The target was a DUF1203 domain-containing protein from Stenotrophomonas.

Target sequence: MASFLLSGIDPGPLQALFDLDAAGLAAHGAARRVADSERGFPCRVSLRDAAVGEELLLLPYWHQPAASPYRASGPVFIRRDAVPARLAIDEVPPYVARRLISLRAYDHDDCIVAAEVMDGTQVAGWLHAQLDDHSVAYVHLHNARYGCYFCRADRVD

Starting minibinder sequence: GEEEVDDLVREMLAYFAYRLPLGADPDEMLERYKKLSPESQRAVLEVYRKYFEENPEAYEEFLKKR

Backbone model:
């Protein structure tokens, strides 16, 4: 059975956007938020829920930028000063485990070839099975309820 | 000129929209930028300038792809 690694997005220059005022953020399609609940503000960089009181940006993100019918963007949160998630091989963090997850397996042409919805505590088995099939290139995990992109799984040899 | 500055700003907005995979159209971003106060415009350009200073490889990529 193939192993997997979950990863968040690379923050790149996104952290610098925190220095902008509301109008400058809006020019980038972004907005500042402060977390006001324990689970409402999942950061896609660190793959952790922001603590109440922490600052985030809400911004549009091309989570599937491919030239295919599955090209898609949607809102993501990133937390100020977030460090990219450093997960172990086959690790499923609480960020995923505590939610209902929509899984989308993509082939090497960036088209969906398999999909499921399941409790986040069950995703590891599905990921192992799908990534054992070498026609599957990677898997995206979304929040099943809200539809937002969460993270990506890649095969690890 | 003013047209040359607008072209440079558009190119920078397009580069950052692409580099950040922002789900925003660079032409729409330019229109929003033009409506900002001069102070807000300077803040946006300062963020880009600081990013390029801290990431010279990104600046070289931007110049080559113009």

Every structure and outcome described here came from computed predictions of the interface, not from laboratory measurements.

The first mutant carried L20A, which was predicted to improve binding greatly. In the binder's first helix, Leu20 had rested against target Pro13 and Leu14. Alanine kept the contact with Leu14, while the neighbouring binder residue Arg19 took up contact with Pro13. The leucine may have been too bulky for this spot, where a methyl group could supply a nonpolar contact without crowding. This mutant became the parent.

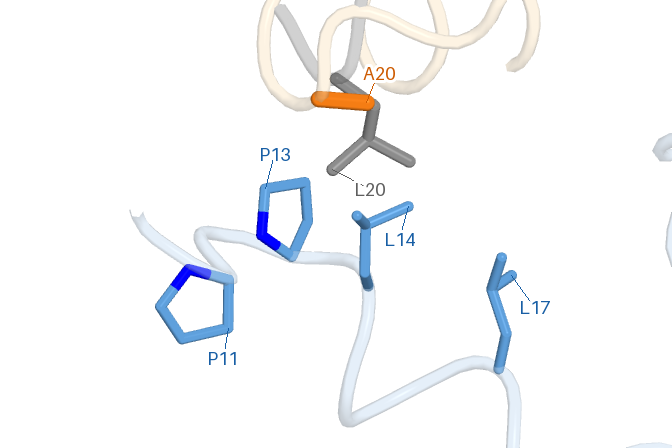
L20A is shown with the old side chain in gray, the new one in orange, and target Pro11, Pro13, Leu14 and Leu17 in blue. Dashes in these pictures mark polar contacts in a single prediction; only those that persist from model to model count as bonds in the text.

A17M, also in the first helix, was predicted to impair binding severely. Neither alanine nor methionine made a consistent contact with the target, so the contacts did not explain the result. The parent kept Ala17.

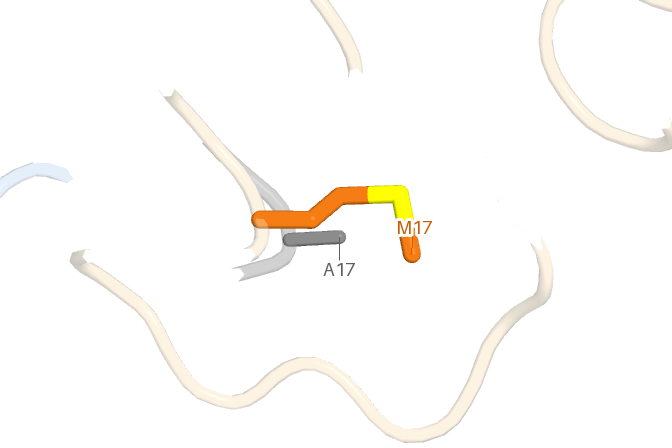
A17M is shown with no target residue near enough to be drawn.

Pairing A20Q with R32H strongly impaired predicted binding, and neither was kept. Histidine in the binder's second helix still touched target Ala27, as arginine had. Gln20, however, left target Leu14 and only grazed Tyr61, Trp62 and Pro65. The binder shifted, bringing its Leu13, Tyr15 and Phe16 against target His28, Pro13 and Ala16, respectively. Meanwhile binder Pro21 lost its packing against target Tyr61 and Trp62 and its backbone hydrogen bond with Trp62. A long polar side chain at position 20 could have displaced the binder, although neither mutation was tested alone.

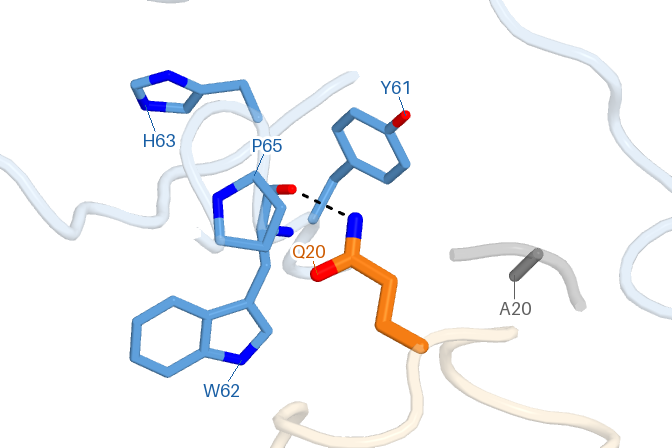
A20Q is shown near target Tyr61, Trp62, His63 and Pro65, with the old binder superimposed on the new pose.

The next mutant combined G23N and V47L and was predicted to improve binding. Gly23, in the loop after the binder's first helix, had formed a backbone hydrogen bond with target Pro60. Asparagine preserved that bond, lay against Pro60, Trp62 and Ser73, and added a hydrogen bond to Ser73, a natural partner for its amide. In the third helix, Leu47 retained valine's contacts with target Ala16 and Leu20 and also reached Leu17, covering more of that hydrophobic patch.

Elsewhere, binder Phe16 and Leu36 gained contacts with target His28 and Gly24, respectively, while binder Arg19 drew back from target Pro13 and binder Leu22 from His28. Either mutation could have contributed, and both passed into the new parent.

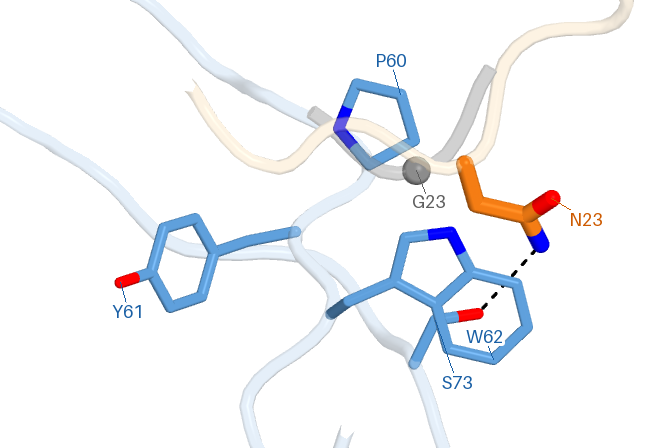
G23N is shown with target Pro60, Tyr61, Trp62 and Ser73.

Together, P21S and L22A were predicted to impair binding sharply. In the parent's loop, Pro21 had nestled against target Tyr61 and Trp62, and Leu22 against target Leu14, Leu59 and Pro60, with both backbones hydrogen-bonded to Trp62. The mutant could not be placed reliably on the target, so its contacts were unknown. It probably suffered from losing nonpolar surface, proline's rigidity, or both, and it was dropped.

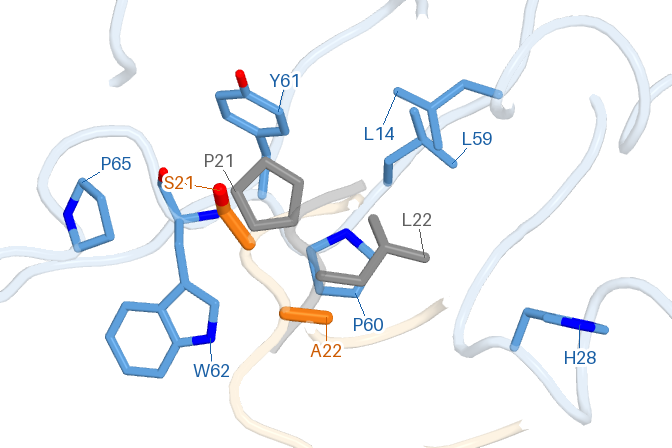
P21S and L22A are overlaid on the parent's pose, near target Leu14, Leu59, Pro60, Tyr61 and Trp62.

M29V on its own greatly impaired predicted binding. Met29 had reached from the binder's second helix to target His28, whereas the valine mutant had no dependable docking position. Valine is shorter and less favourable in helices, so it may have fallen short of the histidine or unsettled the helix. Methionine stayed.

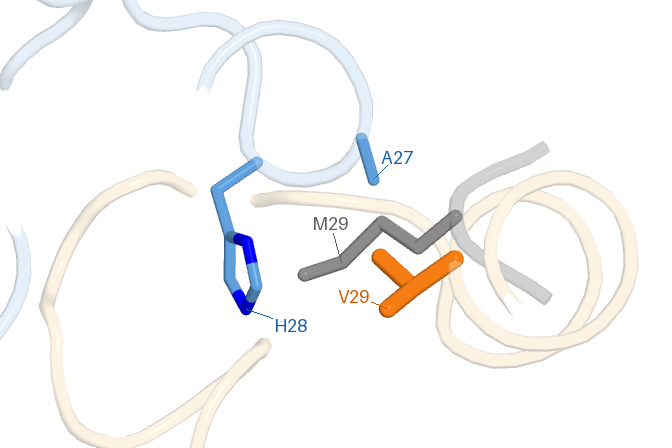
M29V is shown beside target Ala27 and His28.

A mutant bearing F16Y and L22M was predicted to impair binding substantially and was set aside. The parent's Phe16, in the first helix, had lain against target Pro13, Leu17 and His28, and its Leu22 against Leu14, Leu59 and Pro60. Tyrosine's hydroxyl might have been hard to bury, or flexible methionine might have fitted less snugly than leucine. With the mutant's placement uncertain, neither idea could be checked.

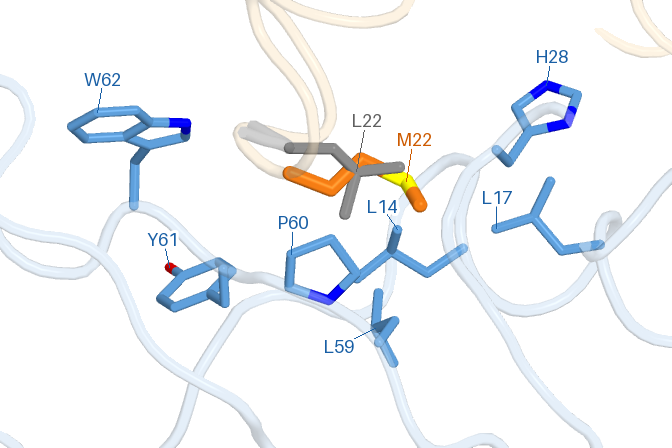
L22M is shown among target Leu14, Leu17, His28, Leu59, Pro60, Tyr61 and Trp62.

R32F with L47K heavily impaired predicted binding, leaving the parent unchanged. Binder Arg32 had hydrogen-bonded to the backbone of target Ala26 and leaned on Ala27, and a phenylalanine side chain cannot make that bond. Lysine put a charge where binder Leu47 had met the nonpolar target residues Ala16, Leu17 and Leu20. Both were plausible costs, but no trustworthy complex emerged to show what happened.

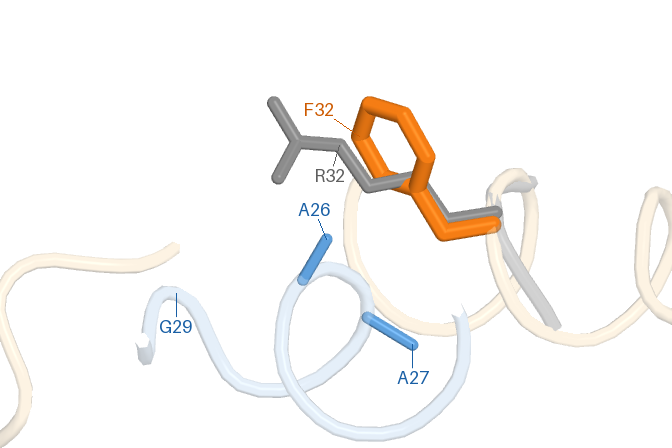
R32F is overlaid on the parent's pose beside target Ala26, Ala27 and Gly29.

The single mutation R19W was predicted to impair binding severely and was not retained. Arg19, in the binder's first helix, had only brushed target Pro13, and the tryptophan mutant's position was unresolved. So slight a contact did not account for so large an effect.

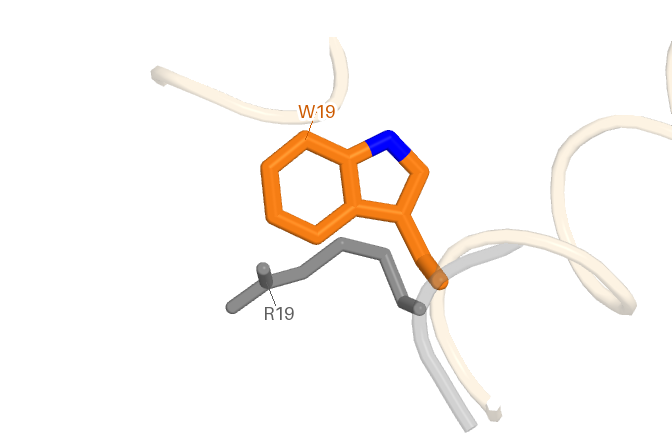
R19W is shown without target residues, as none lies close enough.

Combining R19N, R32I and A43V also greatly impaired predicted binding, and the parent stood. Binder Arg19 and Ala43, the latter in the third helix, had been at the margins of target Pro13 and Leu20, respectively. Isoleucine could not have replaced the hydrogen bond from binder Arg32 to target Ala26, but with several changes and no reliable placement, the cause remained open.

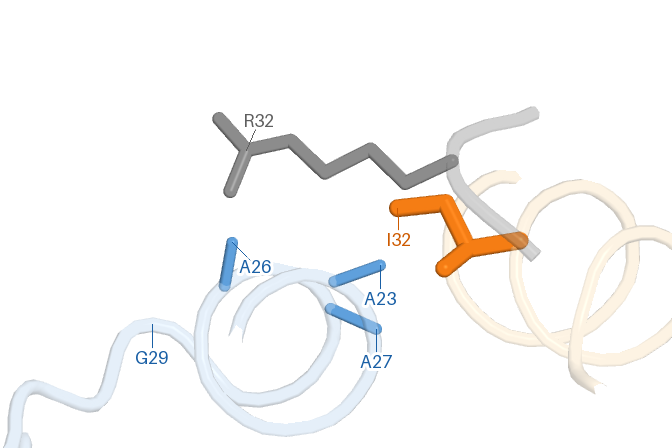
R32I is shown with target Ala23, Ala26, Ala27 and Gly29.

F16N was predicted to impair binding by a wide margin. It exchanged the binder ring that had spanned target Pro13, Leu17 and His28 for a small polar amide, and no convincing bound arrangement was found. Because this mutation came alone, it suggested that the position needed a large hydrophobic side chain. The parent retained Phe16.

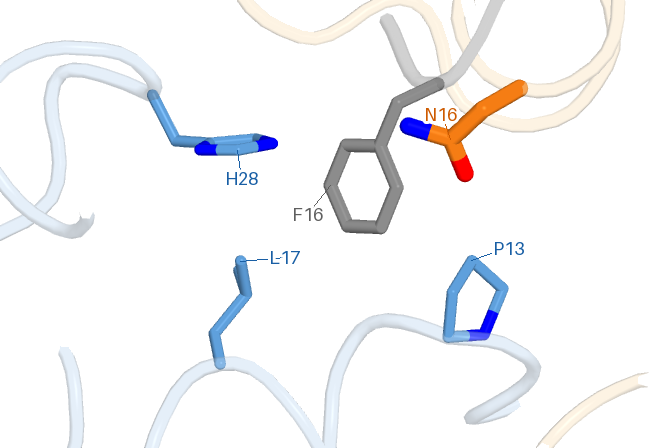
F16N is shown with target Pro13, Leu17 and His28.

With L13I, F16S and L22V, predicted binding was strongly impaired, and the mutant was discarded. Binder Leu13 had only skimmed target His28 from the first helix, whereas binder Phe16 and Leu22 had made firm nonpolar contacts. The new contacts could not be established. Losing the ring at position 16 was a likely cost in light of F16N, so little could be concluded about the other two mutations.

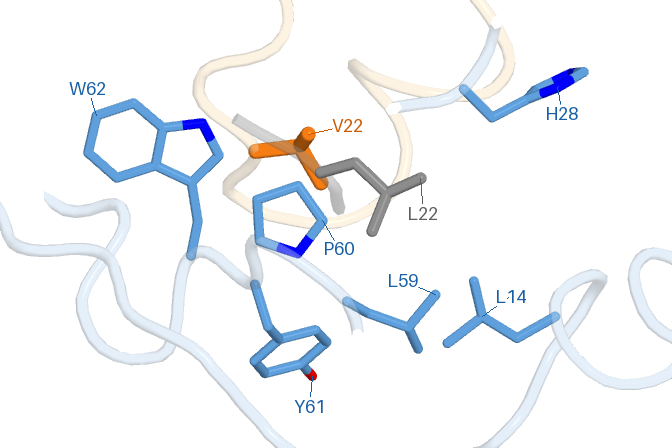
L22V is superimposed on the parent's pose near target Leu14, His28, Leu59, Pro60, Tyr61 and Trp62.

P21V, M29Y and Y33L were jointly predicted to impair binding sharply, and none was carried forward. They removed the binder proline that had fitted against target Tyr61 and Trp62, the methionine that had met His28, and a second-helix tyrosine lightly touching Ala27. The mutant's orientation was uncertain. A looser loop or crowding near target His28 might have been responsible.

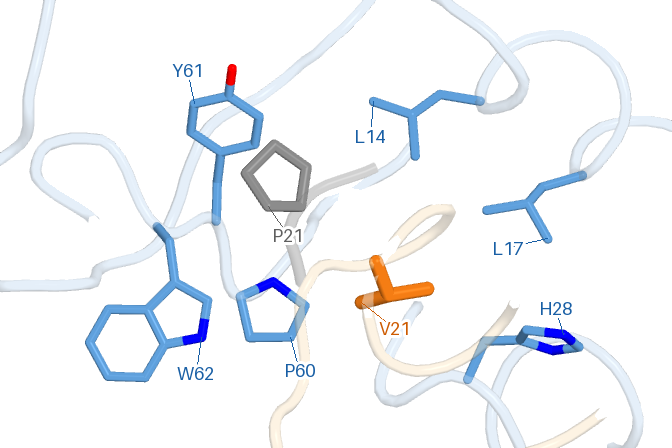
P21V is overlaid on the parent's pose with target residues including Pro60, Tyr61 and Trp62.

Another mutant carried L22Q, A43P and Y48D, which severely impaired predicted binding. Glutamine made the binder polar where it had met target Leu14, Leu59 and Pro60. Proline risked distorting the third helix near target Leu20, and aspartate replaced a tyrosine that had hydrogen-bonded to target His28. Any of these could have explained the lack of a credible complex, and the parent was kept.

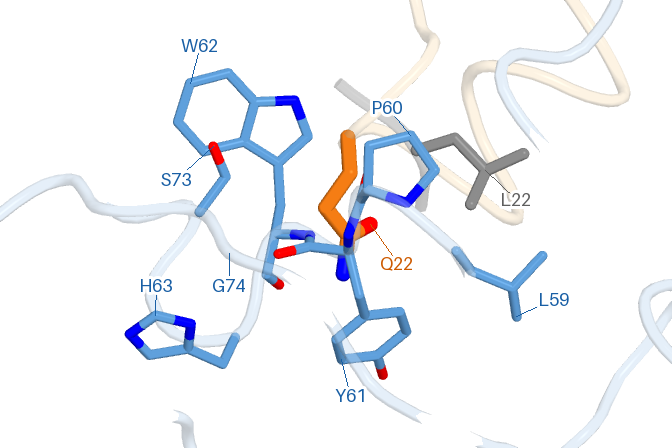
L22Q is superimposed on the parent's pose near target Leu59, Pro60, Tyr61, Trp62 and Ser73.

Tested alone, L22Y was predicted to impair binding greatly and was rejected. Leucine had fitted against target Leu14, Leu59 and Pro60 while its backbone bonded to Trp62. The mutant's contacts could not be assigned, but a rigid ring with a polar tip may have been a poor fit for that space.

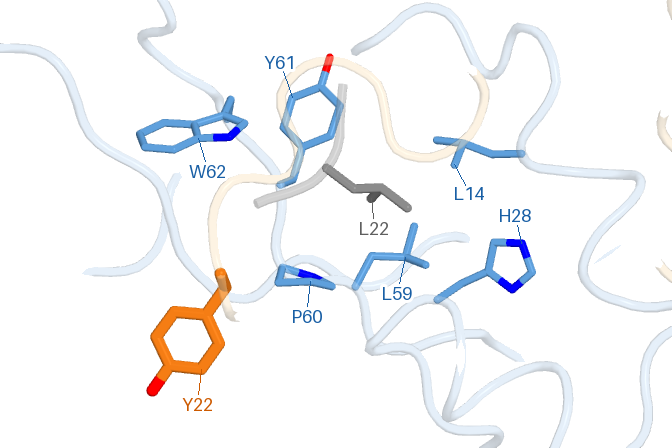
L22Y is overlaid on the parent's pose among target Leu14, His28, Leu59, Pro60, Tyr61 and Trp62.

Y51F left predicted binding essentially unchanged. Both rings, projecting from the binder's third helix, rested on target Pro13, which suggested that the hydroxyl contributed little. The parent kept Tyr51.

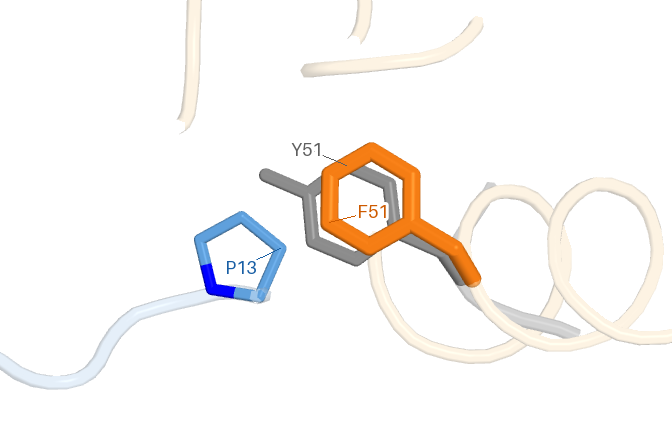
Y51F is shown beside target Pro13.

The combination of L13F, L22I and A24F was predicted to improve binding. Binder Leu13 and the loop residue Ala24 had scarcely reached target His28. Both phenylalanines packed against it, and Phe24 also met target Gly29. Ile22 kept the contact with target Pro60 and the backbone hydrogen bond to Trp62, but gave up Leu14 and Leu59.

Elsewhere, binder Phe16 gained packing against target Leu14, as did binder Tyr48 against His28, while binder Asn23 and Leu36 stopped packing against target Pro60 and Gly24, respectively. Enclosing the histidine with aromatic rings plausibly outweighed those losses, although no mutation could be credited separately. All three were kept.

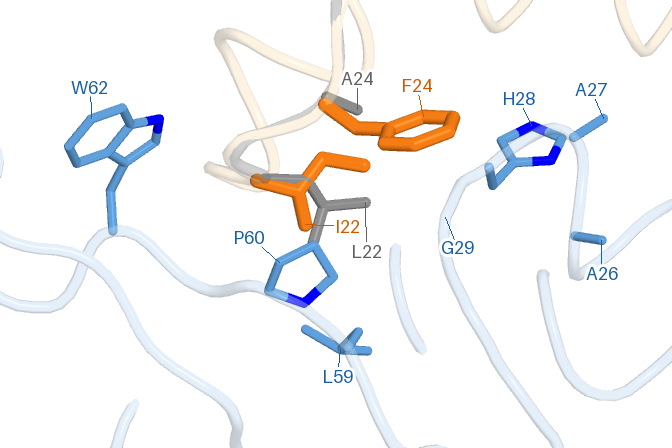
L22I and A24F are shown with target Ala26, Ala27, His28, Gly29, Leu59, Pro60 and Trp62.

That mutant was the best design overall. It carried L13F, L20A, L22I, G23N, A24F and V47L, had a confidently modelled interface, and was predicted to bind far better than the starting design.

Final sequence: GEEEVDDLVREMFAYFAYRAPINFDPDEMLERYKKLSPESQRAVLELYRKYFEENPEAYEEFLKKR

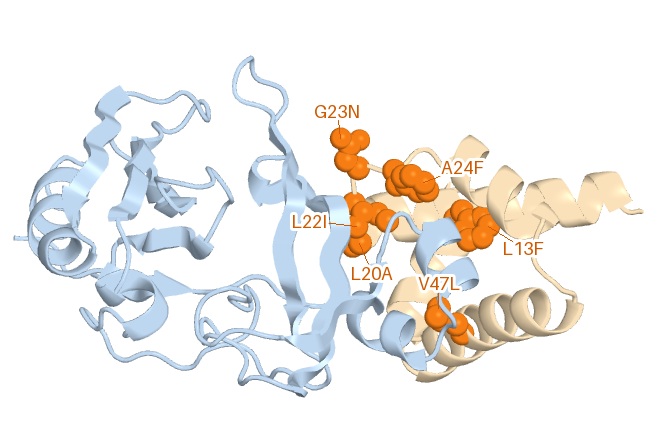
The final complex is shown with the target in pale blue, the binder in pale orange, and side chains that differ from the start as orange spheres.

The predictions favoured a binder that covered the target's nonpolar patch at Pro13, Leu14, Ala16, Leu17 and Leu20, using phenylalanine at binder position 16, a small alanine at 20, an aliphatic side chain at 47 and an aromatic ring at 51. Around target His28 they favoured a largely hydrophobic enclosure of binder Phe13, Phe16, Phe24, Met29, Val44 and Tyr48, the last also supplying a hydrogen bond. Along the target strand from Pro60 to Trp62, the preferred binder loop made backbone hydrogen bonds and held proline at 21, leucine or isoleucine at 22, and an asparagine at 23 that reached target Ser73. Binder Arg32 and Ser40 added hydrogen bonds to target Ala26 and Asp21, respectively.

The clearest things to avoid in the binder, judging from single mutations, were leucine's bulk at 20, a small polar residue at 16, tyrosine at 22 and valine at 29, along with methionine at 17 and tryptophan at 19, despite little or no target contact at those two positions. Less certainly, because the mutations came in groups, the predictions disfavoured a charge at 47, proline in the third helix, and replacing binder Pro21, Arg32 or Tyr48.